Q: What is the target, and where does the binder sit?

A: It is the ribonuclease VapC from Phyllobacteriaceae, possibly just one domain. The binder, a nanobody, sits on a patch of helices and adjoining loops.

Q: The target sequence is: MSVVVDCSVTLSWYLDDETEPLSILIEDHVAEHGAVIPFHWHAEMANGLLMAVRRGRIAYGFIRRAFAQFEELTIVIDDESRHAAKDAAISLGQEHRLSVYDALYLETAMRRGLPLATFDKALQRAAQVAGVPIFQSANP

The starting nanobody is: DVQLQASGGGSVQAGGSLRLSCVASQNISSLYNVGWYRQVPGSQRERVALIKRGLTIYAGSVEGRFTISRDNAKNSIYLQMNNLKPEDSAVYYCRAVGLDDYWGQGTQVTVSS

How should I read what follows?

A: All structures and outcomes here are model predictions, untested by experiment. Numbering is sequential along each chain, not an antibody scheme. Mutated positions are the binder's, and the residues they touch are the target's. Each mutant is built on and compared with the current lead, initially the starting nanobody.

Q: In CDR2, R53 forms salt bridges with E27 and D28, and Y58 bonds backbone to backbone with target A59. Are R to Q at position 53 and Y to P at position 58 likely to reinforce the interaction?

A: No, they likely undermine it badly, and no reliable pose emerges. Glutamine lacks the charge and proline the backbone NH, so either could be responsible.

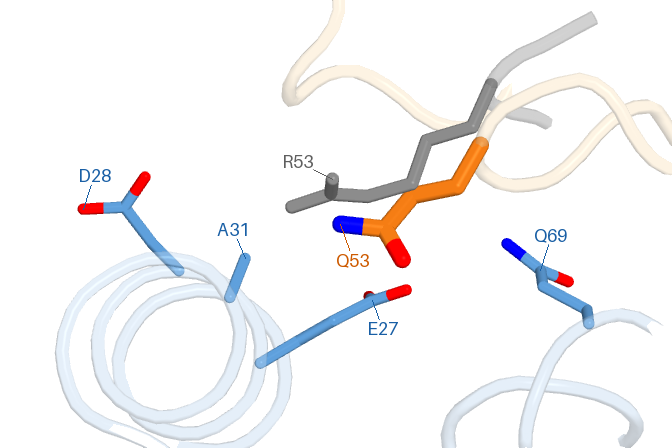
R to Q at position 53 near target E27 and D28, with the old side chain gray, the new one orange and target residues blue. Dashes in these pictures mark polar contacts in a single prediction; the text follows the consensus of the predictions, so the two can differ.

Q: K52 in CDR2 lies against W13, hydrogen-bonds to its backbone and pairs with E27, while G98 in CDR3 grazes P21 and I24. Do K to P at position 52 and G to S at position 98 make a stronger partner?

A: No, a far weaker one is predicted, with no dependable placement. Losing lysine's charged tip is a plausible cause.

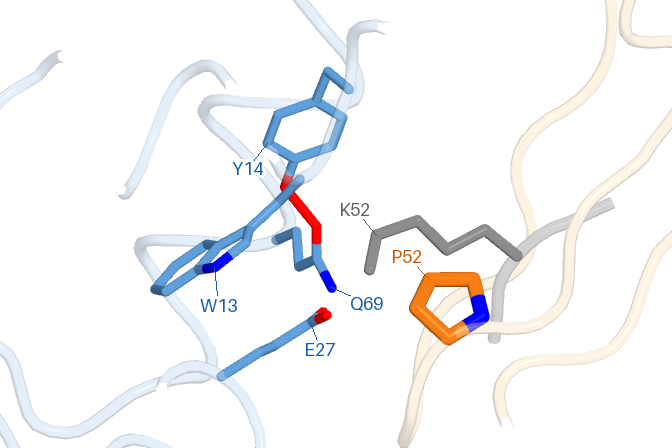
K to P at position 52, with target W13 and E27.

Q: In CDR3, R95 forms a salt bridge with E20, and D101 has no steady contact. Are R to L at position 95 and D to Q at position 101 worth keeping?

A: No, predicted binding declines sharply and the pose is uncertain. The lost salt bridge may matter, but both mutations remove a charge.

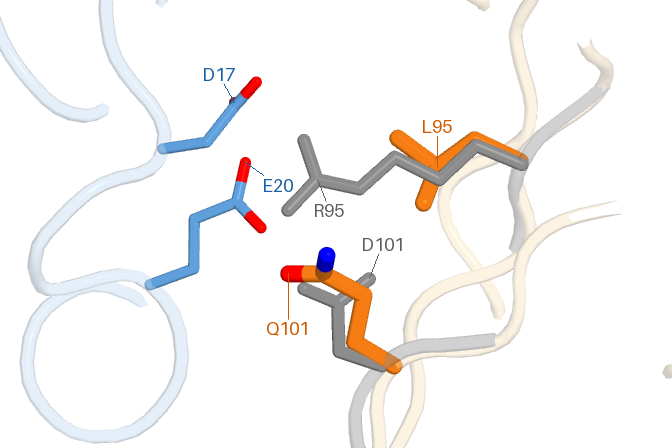
R to L at position 95 and D to Q at position 101, overlaid on the earlier pose near target D17 and E20.

Q: K52 holds W13 and E27, and L99 in CDR3 rests on L25. Would K to I at position 52 and L to I at position 99 reinforce the interaction?

A: No, they likely weaken it greatly, leaving no trustworthy pose. Isoleucine cannot supply lysine's polar bonds.

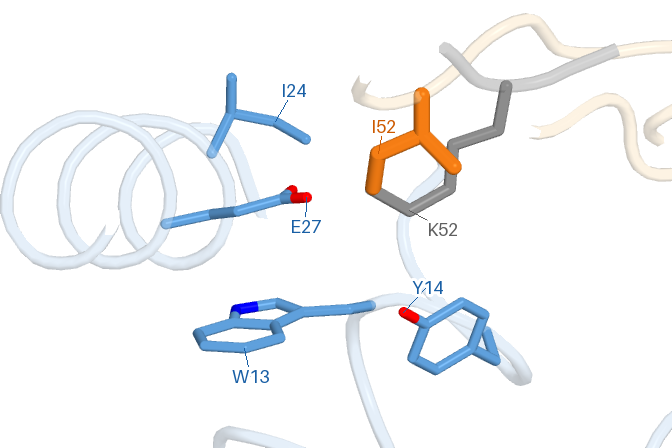
K to I at position 52, with target W13, I24 and E27.

Q: Binder A59 only brushes the target loop from G56 to A59. Does A to I at position 59, with K to I at position 52 again, make a stronger partner?

A: No, a far weaker one is expected, again without a settled pose. The mutation shared with the previous mutant points suspicion at losing K52.

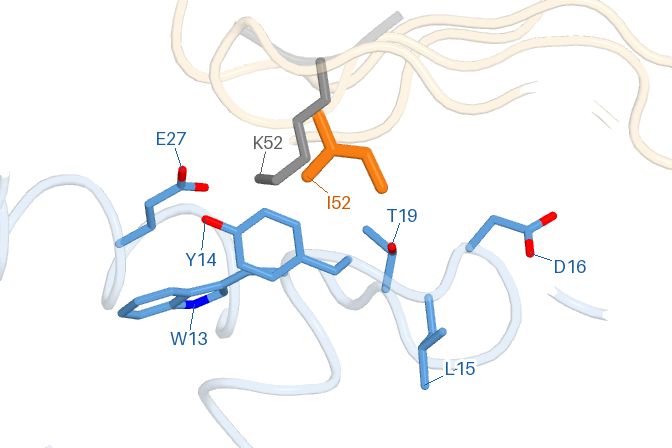
K to I at position 52, with target W13, Y14 and E27.

Q: In CDR3, V97 rests on E20, and G98 grazes P21 and I24. Are V to I at position 97 and G to Y at position 98 worth keeping?

A: Yes, predicted binding improves greatly, and this becomes the current lead. I97 only brushes T19, while Y98 lies against I24 and D28 and hydrogen-bonds to D28. The ring probably covers surface that glycine left bare, though neither mutation is isolated.

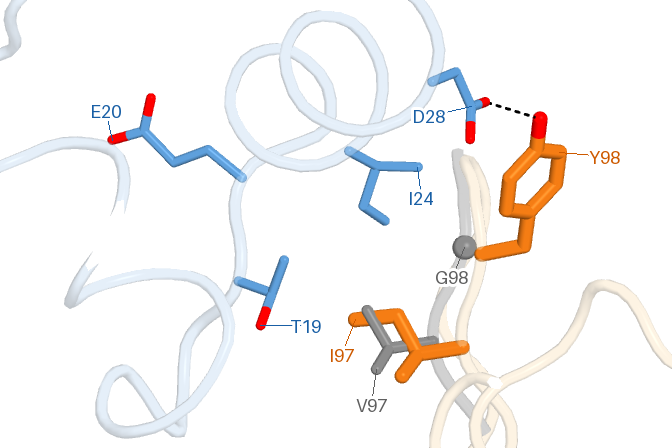
V to I at position 97 and G to Y at position 98, with target T19, E20, I24 and D28.

Q: L55 in CDR2 now leans on Y14 and F62, and R95 bonds to the D17 backbone. Are L to D at position 55 and R to Y at position 95 likely to reinforce the interaction?

A: No, they likely undermine it severely, and no convincing pose appears. Burying a charge against aromatic rings may be costly.

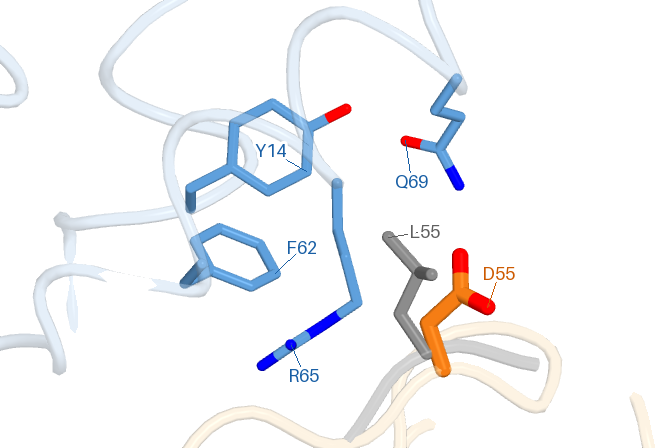
L to D at position 55, overlaid on the earlier pose near target Y14 and F62.

Q: L31 in CDR1 has no steady contact, and I97 brushes T19. Do L to K at position 31 and I to F at position 97 make a stronger partner?

A: Yes, a stronger one is predicted, and it becomes the current lead. F97 settles on I24, and binder R53 gains a backbone hydrogen bond to Q69. K31 makes no lasting contact, so the ring's hydrophobic packing is the likelier explanation.

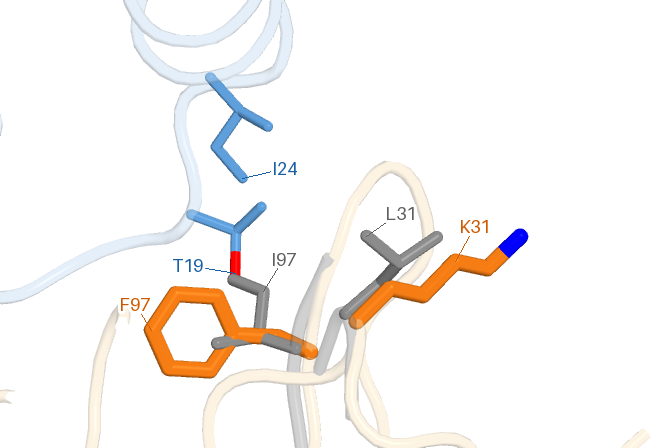
L to K at position 31 and I to F at position 97, with target T19 and I24.

Q: K52 engages W13 and E27, and Y98 engages I24 and D28. Are K to R at position 52 and Y to E at position 98 worth keeping?

A: Not especially; predicted binding barely changes, so the current lead stays. R52 preserves lysine's contacts, but E98 puts like charge beside D28. Binder L55 and F97 pick up Y14 and E20 respectively, which may compensate.

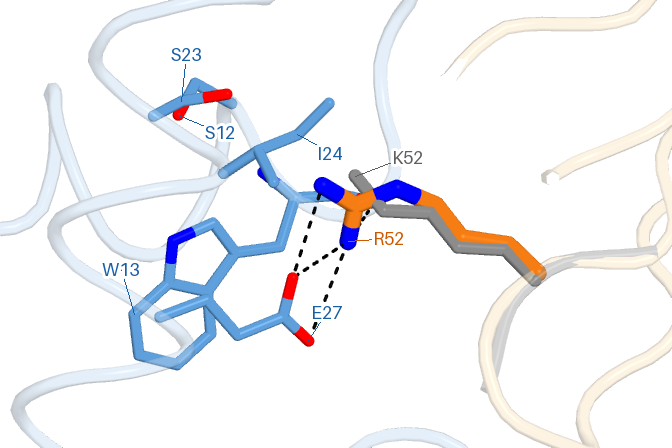
K to R at position 52, with target W13 and E27.

Q: L55 rests on F62 and Q69, and L99 on P21, I24 and L25. Would L to Y at position 55 and L to F at position 99 reinforce the interaction?

A: No, they likely undermine it badly. Both keep their neighbors and Y55 adds Y14, but binder R53 loses its bond to Q69. The larger rings may crowd the interface, though the contacts hardly explain so large a drop.

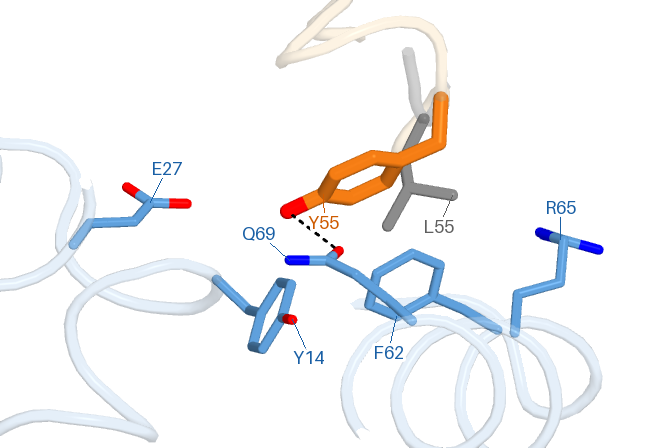
L to Y at position 55, with target Y14, F62 and Q69.

Q: With K52 on W13 and E27, and L55 on F62 and Q69, do K to M at position 52 and L to V at position 55 make a stronger partner?

A: No, a far weaker one is predicted, with no reliable pose. Methionine has similar length to lysine but no charge, which suggests that length alone is insufficient.

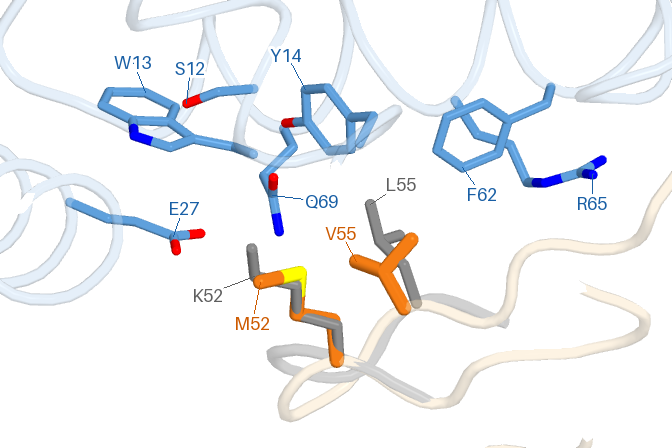
K to M at position 52 and L to V at position 55, overlaid on the earlier pose near target W13, E27 and F62.

Q: N33 in CDR1 grazes I24, and L55 covers F62 and Q69. Are N to D at position 33 and L to K at position 55 worth keeping?

A: No, expected binding falls steeply and the placement is uncertain. Position 55 may dislike either charge, or D33 may be repelled by this acidic surface.

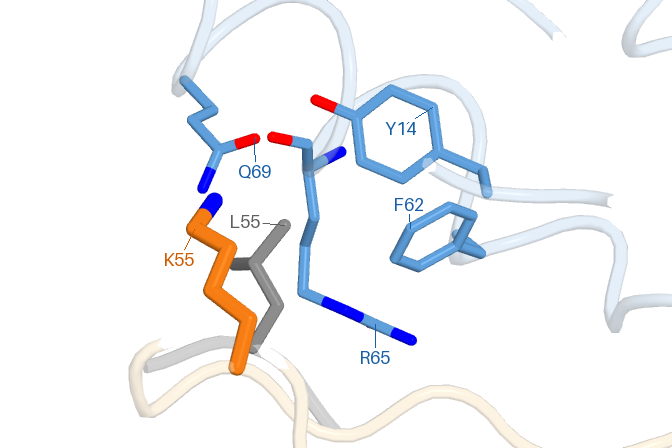
L to K at position 55, overlaid on the earlier pose near target Y14, F62 and Q69.

Q: Binder A59 skims target G56, R57 and A59, while R95 now touches E18 and hydrogen-bonds to T19. Would A to M at position 59 and R to N at position 95 reinforce the interaction?

A: No, they likely leave it as is, and the current lead stays. M59 still only skims that loop, and N95 has no steady contact. Arginine therefore seems dispensable at position 95 in this lead.

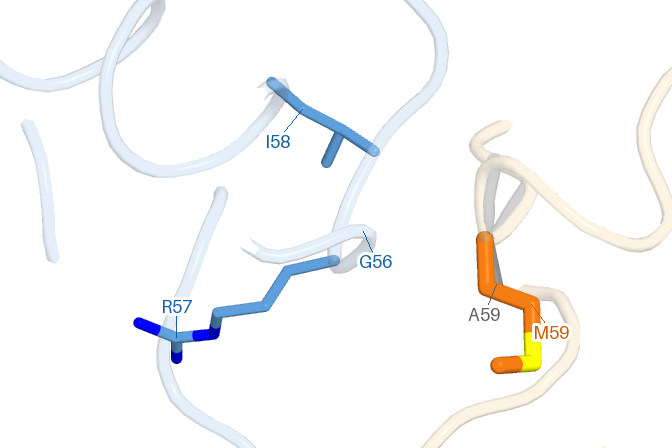
A to M at position 59, with target G56, R57 and I58.

Q: L55 sits on F62 and Q69, and binder A59 skims its loop. Do L to V at position 55 and A to P at position 59 make a stronger partner?

A: No, an equivalent one is predicted, so the current lead stays. V55 keeps leucine's neighbors, and P59 remains peripheral. Binder R95 and F97 gain contact with E20, while R53 loses its salt bridge to D28 and G60 its backbone bond to G56. Valine's tolerance here suggests that methionine at position 52 drove the earlier loss.

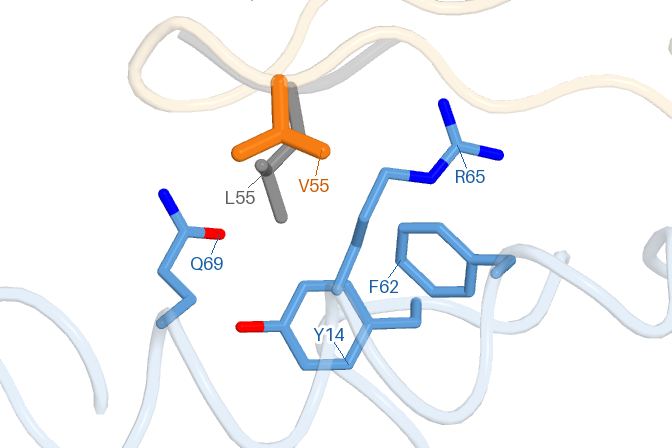
L to V at position 55, with target F62 and Q69.

Q: In CDR2, I57 nestles against Y14 and F62, and Y58 makes its backbone bond to target A59. Are I to F at position 57 and Y to F at position 58 worth keeping?

A: No, predicted binding declines sharply. F57 adds R65, but F58 loses the backbone bond and only grazes A59, F62 and R65. Extra bulk at position 57 may push the backbones apart.

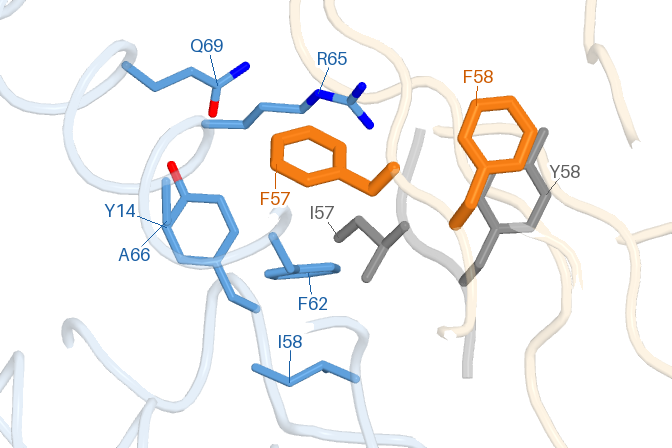
I to F at position 57 and Y to F at position 58, with target Y14, F62 and R65.

Q: F97 and Y98 both lie on I24, and Y98 also bonds to D28. Would F to Y at position 97 and Y to H at position 98 reinforce the interaction?

A: No, they likely undermine it. Both still touch I24, and H98 keeps the hydrogen bond but packs less against D28. More polar rings may suit I24 less well.

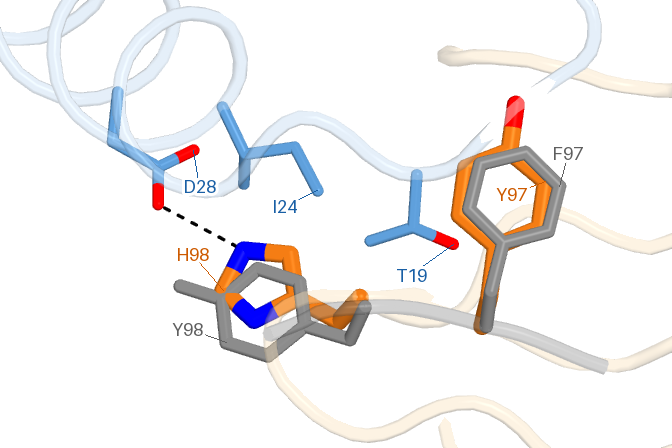
F to Y at position 97 and Y to H at position 98, with target I24 and D28.

Q: R53 pairs with E27 and D28 and bonds to Q69, while I57 contacts Y14 and F62. Do R to S at position 53 and I to V at position 57 make a stronger partner?

A: No, a far weaker one is predicted. S53 hydrogen-bonds to E27 and Q69 but cannot form salt bridges, and V57 trades Y14 for target I58. Either loss could contribute.

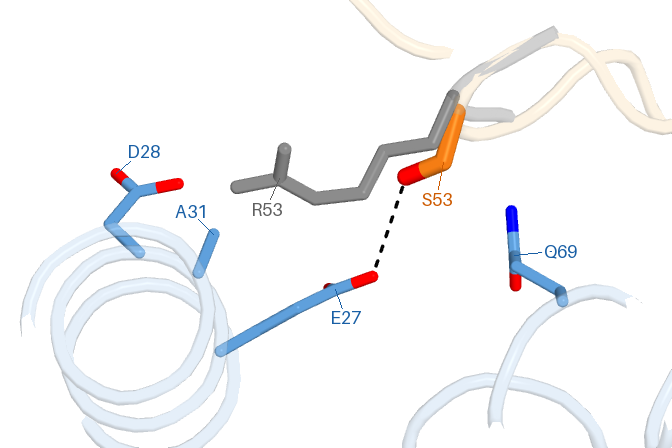
R to S at position 53, with target E27, D28 and Q69.

Q: Which design is best overall?

A: The current lead, carrying K31, F97 and Y98, has a confidently modelled interface and is predicted to bind far better than the start.

Its sequence is: DVQLQASGGGSVQAGGSLRLSCVASQNISSKYNVGWYRQVPGSQRERVALIKRGLTIYAGSVEGRFTISRDNAKNSIYLQMNNLKPEDSAVYYCRAFYLDDYWGQGTQVTVSS

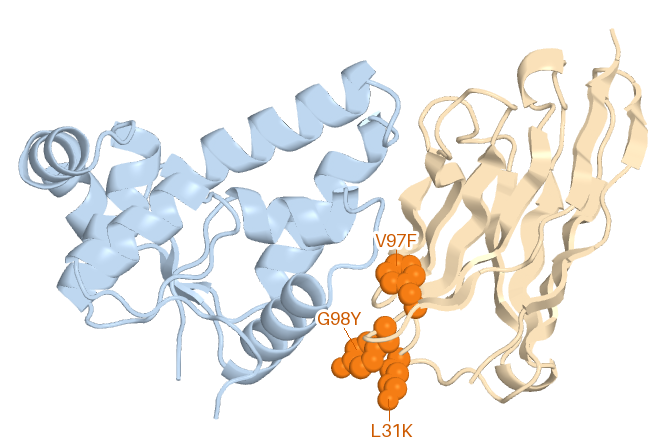
The final complex, with the target pale blue, the binder pale orange and side chains that differ from the start as orange spheres.

Q: What does this target want from a binder?

A: The predictions favor positive charge facing its acidic helix: lysine or arginine at binder position 52, against W13 and E27, and arginine at 53, by E27 and D28. They favor aliphatic side chains on the patch around F62, with leucine or valine at 55 and isoleucine at 57, plus an intact backbone bond from position 58. In CDR3, they favor F97, Y98 and L99 around I24, although glutamate at 98 is tolerated alongside R52. Positions 59 and 95 accept some substitutions.

Because mutations come in pairs, individual blame is inferred, but the predictions argue against neutral residues at 52 or 53, charges at 55, bulky rings at 55 or 57, and making the rings at 97 and 98 both more polar.